Q: A lysine on one of the target's strands meets both a salt bridge and backbone hydrogen bonds from the starting nanobody. The target is a DUF493 domain-containing protein from Flavobacteriaceae.

Target sequence: MKTEQELQEFYERLKNELLETTVFPTKYLYKFIIPNEDSKLVQLEEVFKGTDAKITIKDSSKAKYKGVSVEITLQNPDEVIAYYKAAGKVEGILSL

Starting nanobody: QVQLVESGGGSVQAGGSLRLSCAASGTTLRRYDLGWFRQAPGKEREGVAALYPLNGYAYYADSVKGRFTVSLDNAKNTVYLQMNSLKPEDTALYYCAAESRDSAGVIFFDDAAYWGQGTQVTVSA

This is the structural model for those sequences.
């Protein structure tokens, strides 16, 4: 689990890289791992409700976890960070 | 074109250590999700470890947690698997794998786009 400081450093680094390398609006691809619990998947899907997100889900071979990919069109780097923060509220999630 | 070359395999007694290396050419590995997989004789290939450099997360199969460590050396464009406290059941052909950050696949759960040829690890009792 990353500390709050480590998360803030990641967000700042990512925002700077996006500002230097990416023209918005853009399709952005999130990748997550969550525990294989329906409530966790529902919580994660709710983060992207009302968007153009395309969500792809795969179970791990022993069905302990779900791998979740979310492709979404975003307007600016702040939106990219906002979705990482919202998804981060799901207990047990790894943002890859 | 991306090429992955594993090295560092060999024979070792139980309790020993080995470090596997996977050197990449044709791309910069920091923009890839990375995995180590293994296949023992008569068994299906299984995921061992994954490294996701964007956020620095590493993921491990339960059977190797606490014993194996995956890492990336950006300067050498090489991913490593440090294997400690080796057991006979770790005997397998070990493969390095890579998946672009731009694809929808989650390595460890999906197949990968690029695979090495494998390096043999043999652990004797």
């Amino acid at each position: 689990m990353k500390t709050e400081q480590e998360l803030q450093e990641f967000y700042e680094r990512l925002k700077n890289e996006l500002l230097e390398t990416t023209v918005f609006p853009t399709k952005y691809l999130y990748k997550f791992i969550i525990p294989n619990e329906d409530s966790k998947l529902v919580q994660l899907e709710e983060v992207f409700k009302g968007t153009d997100a395309k969500i792809t889900i795969k179970d791990s071979s022993k069905a302990k976890y779900k791998g979740v990919s979310v492709e979404i069109t975003l307007q600016n780097p702040d939106e990219v960070i906002a979705y990482y923060k919202a998804a981060g509220k799901v207990e047990g999630i790894l943002s890859l | 074109q991306v090429q992955l070359v594993e090295s560092g395999g060999g024979s070792v007694q139980a309790g020993g250590s080995l470090r596997l290396s996977c050197a990449a050419s044709g791309t910069t590995l920091r923009r890839y999700d990375l995995g180590w997989f293994r296949q023992a004789p008569g068994k299906e290939r299984e995921g061992v470890a994954a490294l996701y450099p964007l956020n620095g997360y590493a993921y491990y199969a339960d059977s190797v947690k606490g014993r194996f460590t995956v890492s990336l050396d950006n300067a050498k464009n090489t991913v490593y698997l440090q294997m400690n406290s080796l057991k006979p059941e770790d005997t397998a052909l070990y493969y390095c794998a890579a998946e672009s950050r731009d694809s929808a696949g989650v390595i460890f759960f999906d197949d990968a786009a690029y695979w090495g040829q494998g390096t043999q690890v043999t652990v004797s009792a």

How certain is any of this?

A: The structures, including those contacts with target Lys31, and all outcomes are computed, not measured. Edits are always to the binder, numbered sequentially rather than by an antibody scheme. Each candidate is compared with the parent sequence, the best design so far.

Q: Binder Ser103, in CDR3, makes a backbone hydrogen bond with target Lys31. What does p.Ser103Tyr do?

A: It is predicted to be beneficial and is carried forward. The bond persists, and binder Tyr52 gains target Ile33. The ring adds no steady contact, so any help is probably indirect.

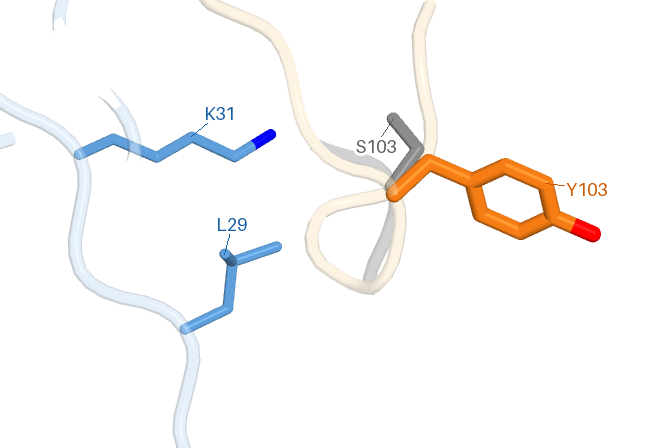
Binder p.Ser103Tyr near target Leu29 and Lys31, with the old side chain gray, the new one orange and target residues blue. Throughout, dashed lines are the polar contacts of just the one model drawn; some don't hold up in repeat predictions, and the text doesn't count them.

Q: In CDR2, Asn55 touches target Lys2, Phe10 and Leu96 and hydrogen-bonds with Lys2 and Ser95. What about p.Asn55Ser?

A: Predicted affinity is higher, so this becomes the parent sequence. Serine keeps the backbone bond with Lys2 and the Leu96 contact. Contacts are only lost, which leaves the gain unexplained.

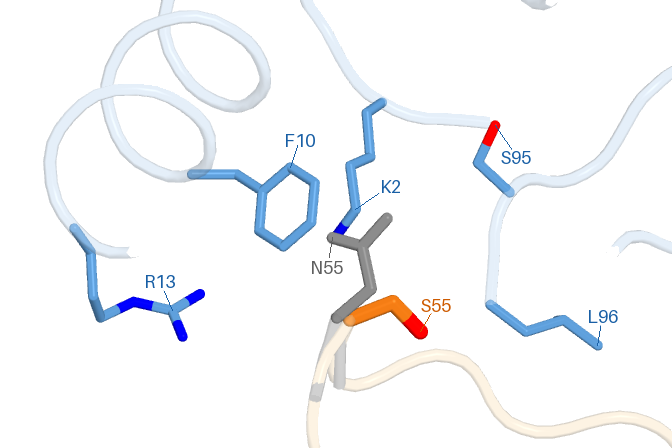
Binder p.Asn55Ser with target Lys2, Phe10, Ser95 and Leu96.

Q: CDR3's Val106 rests against target Gly67. How does p.Val106Ile fare?

A: It is predicted to be deleterious, and valine stays. Isoleucine also reaches target Lys31 and Val68, but the backbone bond with target Ser69 shifts from binder Gly105 to Ala104. The extra bulk may displace the loop.

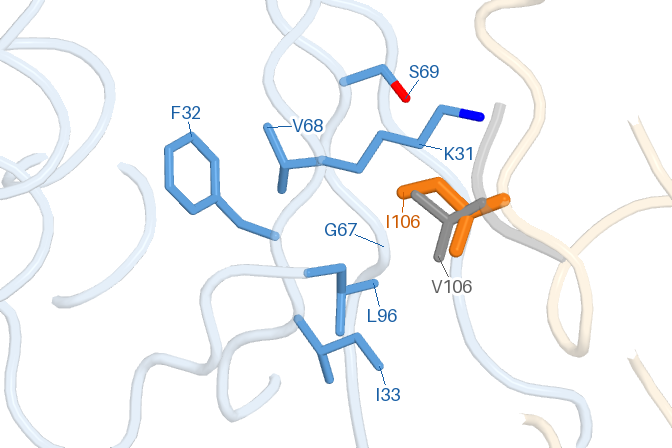
Binder p.Val106Ile among target Lys31, Gly67, Val68 and Ser69.

Q: Gly105 itself makes backbone bonds with target Lys31 and Ser69. And p.Gly105Lys?

A: Predicted affinity is far lower, so glycine remains. Lysine makes no steady target contact. A long, positive side chain probably cannot fit where the backbone approaches this lysine-bearing sheet so closely.

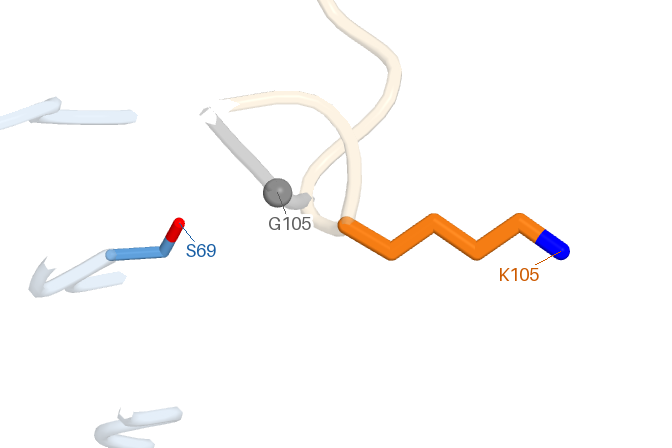
Binder p.Gly105Lys beside target Ser69.

Q: Leu54 in CDR2 contacts Phe10 on a target helix and makes a backbone bond with Arg13. What follows from p.Leu54Ile?

A: The edit is predicted to be strongly deleterious and is dropped. Both interactions survive, but others go, including binder Asp62's salt bridge with target Lys64. Branching nearer the backbone may shift the binder's seating.

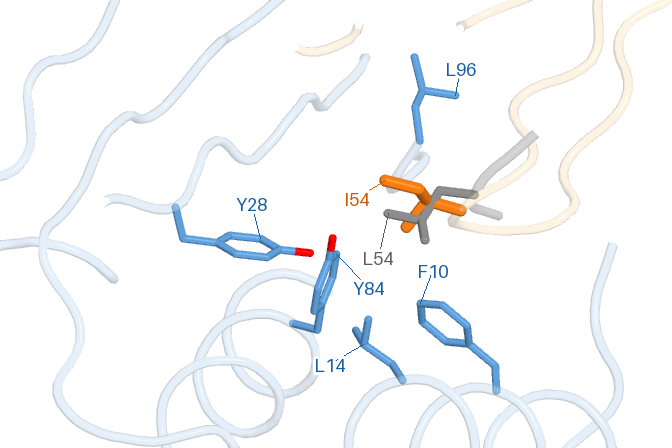
Binder p.Leu54Ile near target Phe10, Leu14, Tyr28 and Tyr84.

Q: CDR3's Phe109 lies against target Ile33, Tyr65, Lys66 and Gly67. What happens with p.Phe109Tyr?

A: This candidate has lower predicted affinity and is set aside. Tyrosine retains only Ile33, suggesting that the hydroxyl changes how the ring sits in this parent sequence.

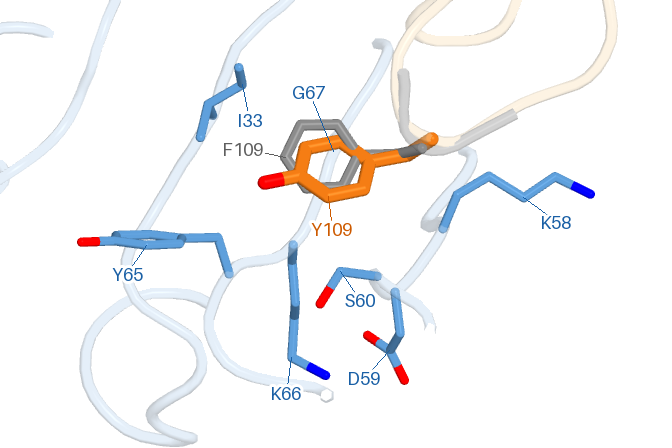
Binder p.Phe109Tyr with target Ile33, Tyr65, Lys66 and Gly67.

Q: Ala112, also in CDR3, has no steady target contact. What comes of p.Ala112Ile?

A: A strongly deleterious effect is predicted, so alanine stays. Isoleucine does not engage the target either, and binder Tyr59 loses target Ile33. The larger side chain may disturb CDR3's own fold.

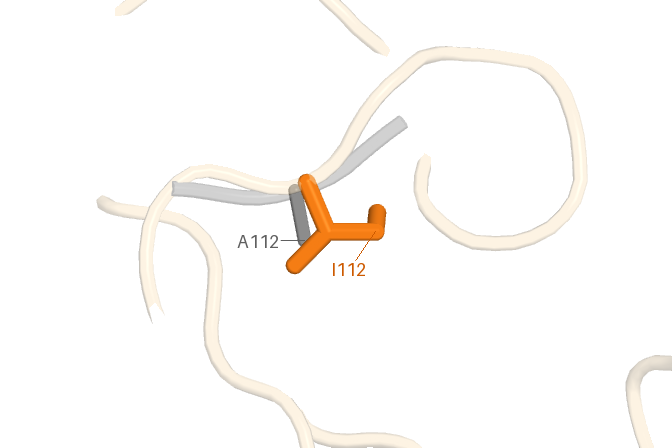
Binder p.Ala112Ile, with no target residue close enough to draw.

Q: Pro53 in CDR2 has no lasting target contact. What about p.Pro53Thr?

A: It is predicted to be neutral and is not adopted. Threonine also stays clear, though binder Tyr57 loses target Leu96. Proline's rigidity seems dispensable here.

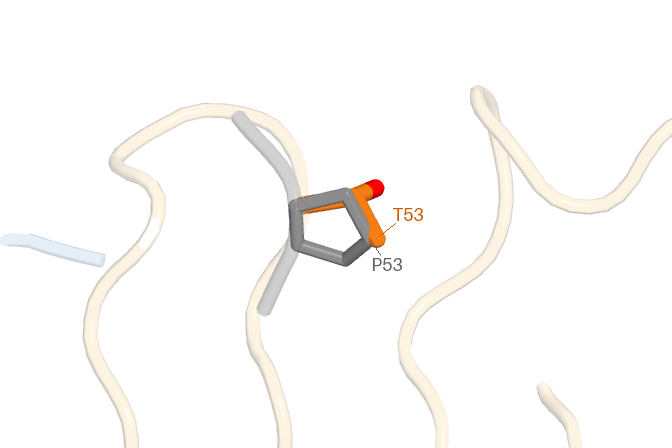
Binder p.Pro53Thr, with no target residue near enough to show.

Q: CDR2's Tyr57 touches Leu94 and Leu96 in the target's tail. How does p.Tyr57Val compare?

A: Predicted affinity is higher, making this the parent sequence. Valine keeps only Leu96, while binder Arg101 gains hydrogen bonds involving target Leu29 and Lys31. Removing the ring may let the binder settle against that strand.

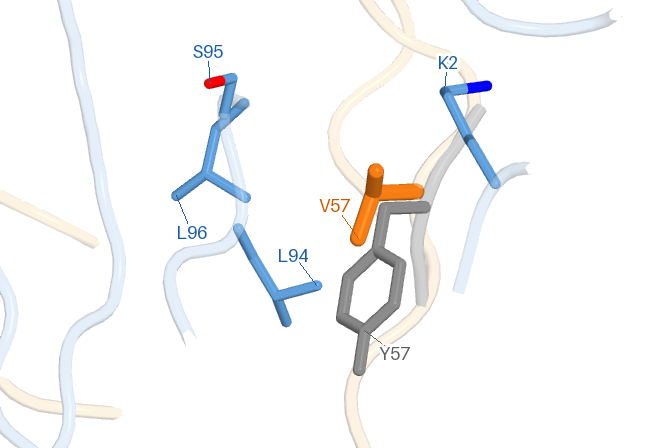
Binder p.Tyr57Val beside target Lys2, Leu94, Ser95 and Leu96.

Q: Ser55 now touches target Phe10 and Leu96, with a backbone bond to Lys2. What does p.Ser55Ile do?

A: Predicted affinity is about the same, and serine stays. Isoleucine touches Lys2, Phe10, Ser95 and Leu96, while binder Gly56 takes over the backbone bond. Small size alone therefore seems not to explain serine's earlier advantage.

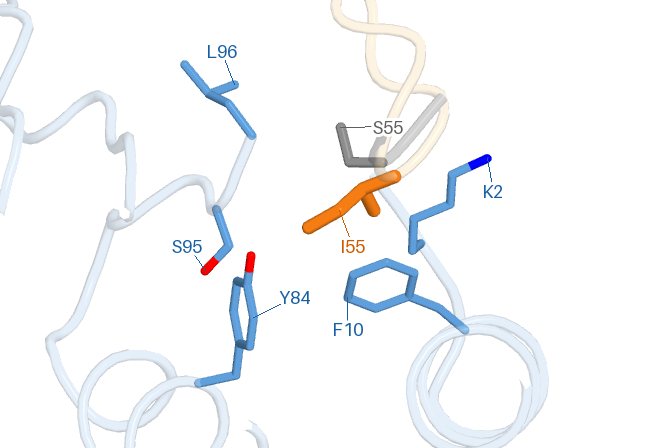
Binder p.Ser55Ile with target Lys2, Phe10, Ser95 and Leu96.

Q: Tyr52 in CDR2 contacts target Ile33 and Leu96. What is the outcome of p.Tyr52Asn?

A: It is predicted to be strongly deleterious and is discarded. Asparagine touches Leu96 and hydrogen-bonds to its backbone, but loses Ile33. A small amide probably cannot replace a ring spanning these hydrophobic side chains.

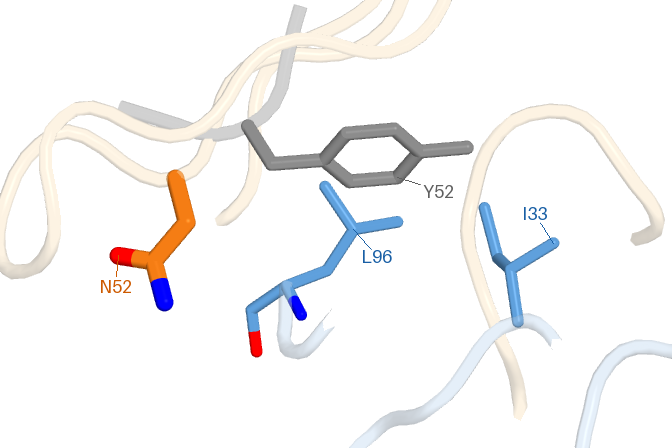
Binder p.Tyr52Asn near target Ile33 and Leu96.

Q: Phe109 still meets target Ile33, Tyr65, Lys66 and Gly67. And p.Phe109His?

A: Predicted affinity is much lower, so phenylalanine remains. Histidine keeps only Ile33 and Tyr65, and binder Tyr52 loses Ile33. The smaller, more polar ring likely covers this patch poorly.

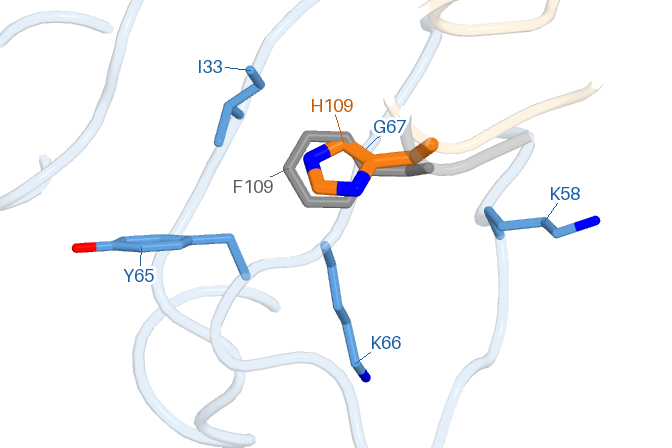
Binder p.Phe109His among target Ile33, Tyr65, Lys66 and Gly67.

Q: From those same contacts, what does p.Phe109Tyr do now that the parent sequence carries Val57?

A: This time it is predicted to be neutral, and it is not kept. Tyrosine touches target Ile33, Asp59 and Tyr65. Retaining Tyr65 cannot be the whole explanation, since histidine does too; a full-sized ring probably also matters.

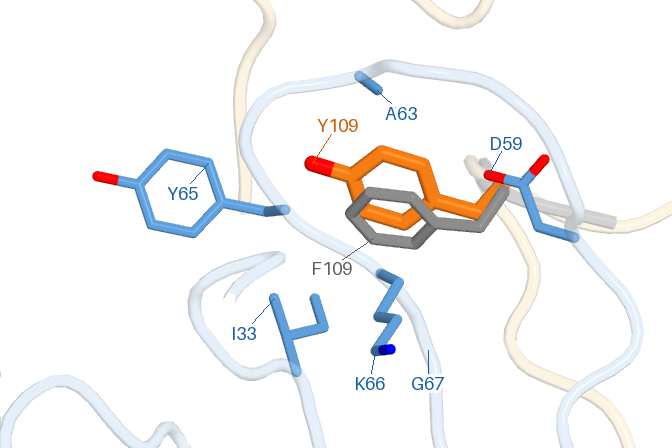
Binder p.Phe109Tyr with target Ile33, Asp59 and Tyr65.

Q: CDR3's Asp110 touches target Lys58. How does p.Asp110Thr fare?

A: Predicted affinity is essentially unchanged, and aspartate stays. Threonine also touches Lys58, so the negative charge appears unnecessary in this parent sequence.

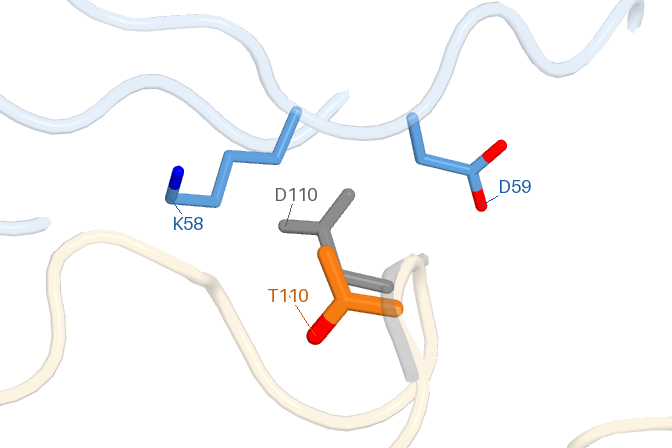
Binder p.Asp110Thr beside target Lys58 and Asp59.

Q: Tyr59 in CDR2 contacts target Ile33 and Leu94. What about p.Tyr59Leu?

A: The edit is predicted to be deleterious and is left behind. Leucine keeps Ile33 but misses Leu94, and binder Tyr52 loses Ile33. It may be too short to link the target's strand and tail.

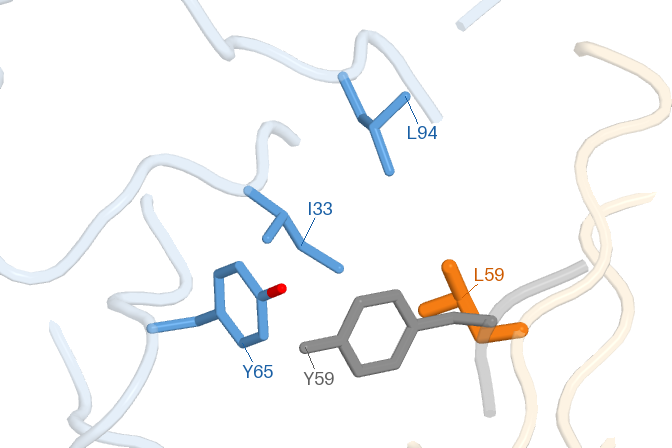
Binder p.Tyr59Leu near target Ile33, Tyr65 and Leu94.

Q: Val57 sits against target Leu96. What follows from p.Val57Glu?

A: This candidate is predicted to be neutral, so valine remains. Glutamate trades Leu96 for Leu94 and forms a salt bridge with target Lys2. Lost interactions, including binder Gly105's bond with target Ser69, may offset that gain.

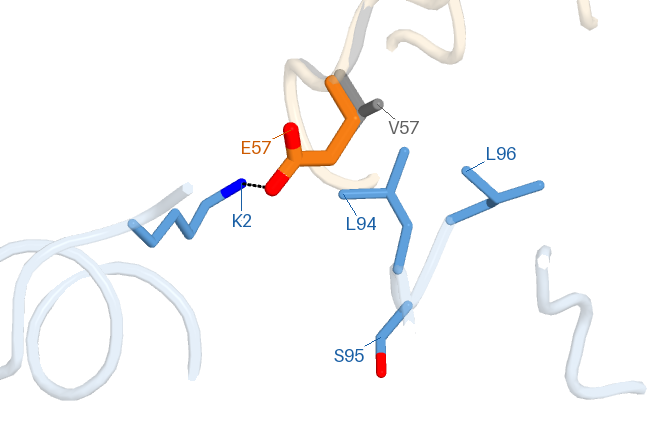
Binder p.Val57Glu with target Lys2, Leu94 and Leu96.

Q: Tyr59 still touches target Ile33 and Leu94. What does p.Tyr59Ile do?

A: Predicted affinity is lower, and tyrosine stays. As with leucine, only Ile33 is retained, and binder Tyr52 loses its own contact with it. Hydrophobicity without the ring's reach seems insufficient.

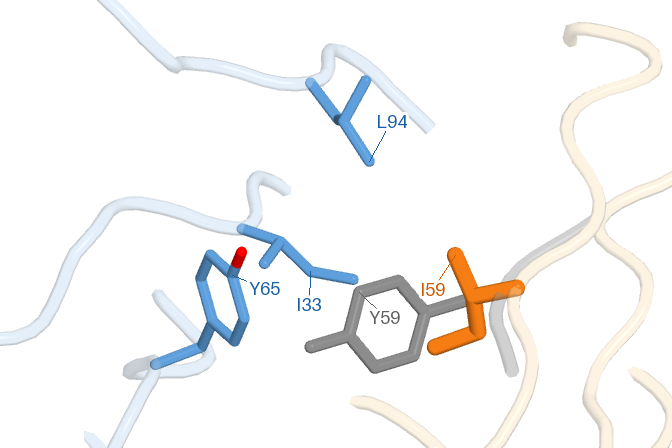
Binder p.Tyr59Ile near target Ile33, Tyr65 and Leu94.

Q: Which design is best overall?

A: The one combining p.Ser103Tyr, p.Asn55Ser and p.Tyr57Val. Its predicted affinity is far higher than the starting nanobody's, and its interface is modelled with confidence.

Final sequence: QVQLVESGGGSVQAGGSLRLSCAASGTTLRRYDLGWFRQAPGKEREGVAALYPLSGVAYYADSVKGRFTVSLDNAKNTVYLQMNSLKPEDTALYYCAAESRDYAGVIFFDDAAYWGQGTQVTVSA

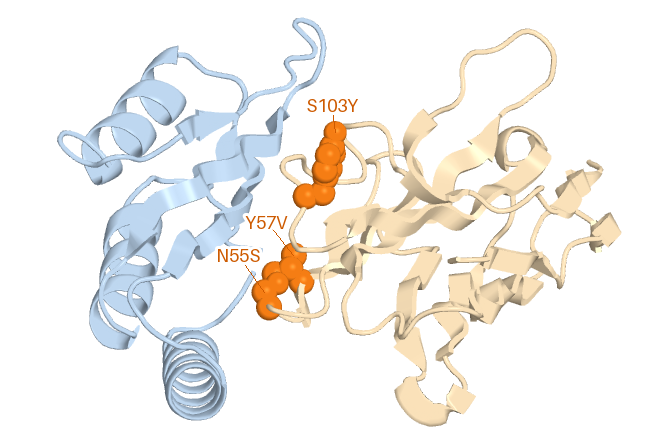
The final complex, with the target pale blue, the binder pale orange and side chains that differ from the start as orange spheres.

Q: What does this target want from a binder?

A: The predictions favor CDR3 lying close against the target's sheet, with binder Arg101, Tyr103 and Gly105 making backbone bonds with target Lys31, and binder Asp33 supplying a salt bridge. They favor glycine at 105, valine at 106 and alanine at 112 over the larger replacements tried.

They also favor large aromatic rings around target Ile33: binder Tyr52 extending to Leu96, Tyr59 to Leu94, and Phe109 to Tyr65, Lys66 and Gly67. Smaller side chains there are best avoided, as is isoleucine for binder Leu54.

Near the target's tail, serine is preferred to asparagine at binder position 55, and valine to tyrosine at 57, though isoleucine and glutamate, respectively, do about as well. Positions 53 and 110 tolerate threonine. An extra contact or salt bridge does not by itself raise predicted affinity.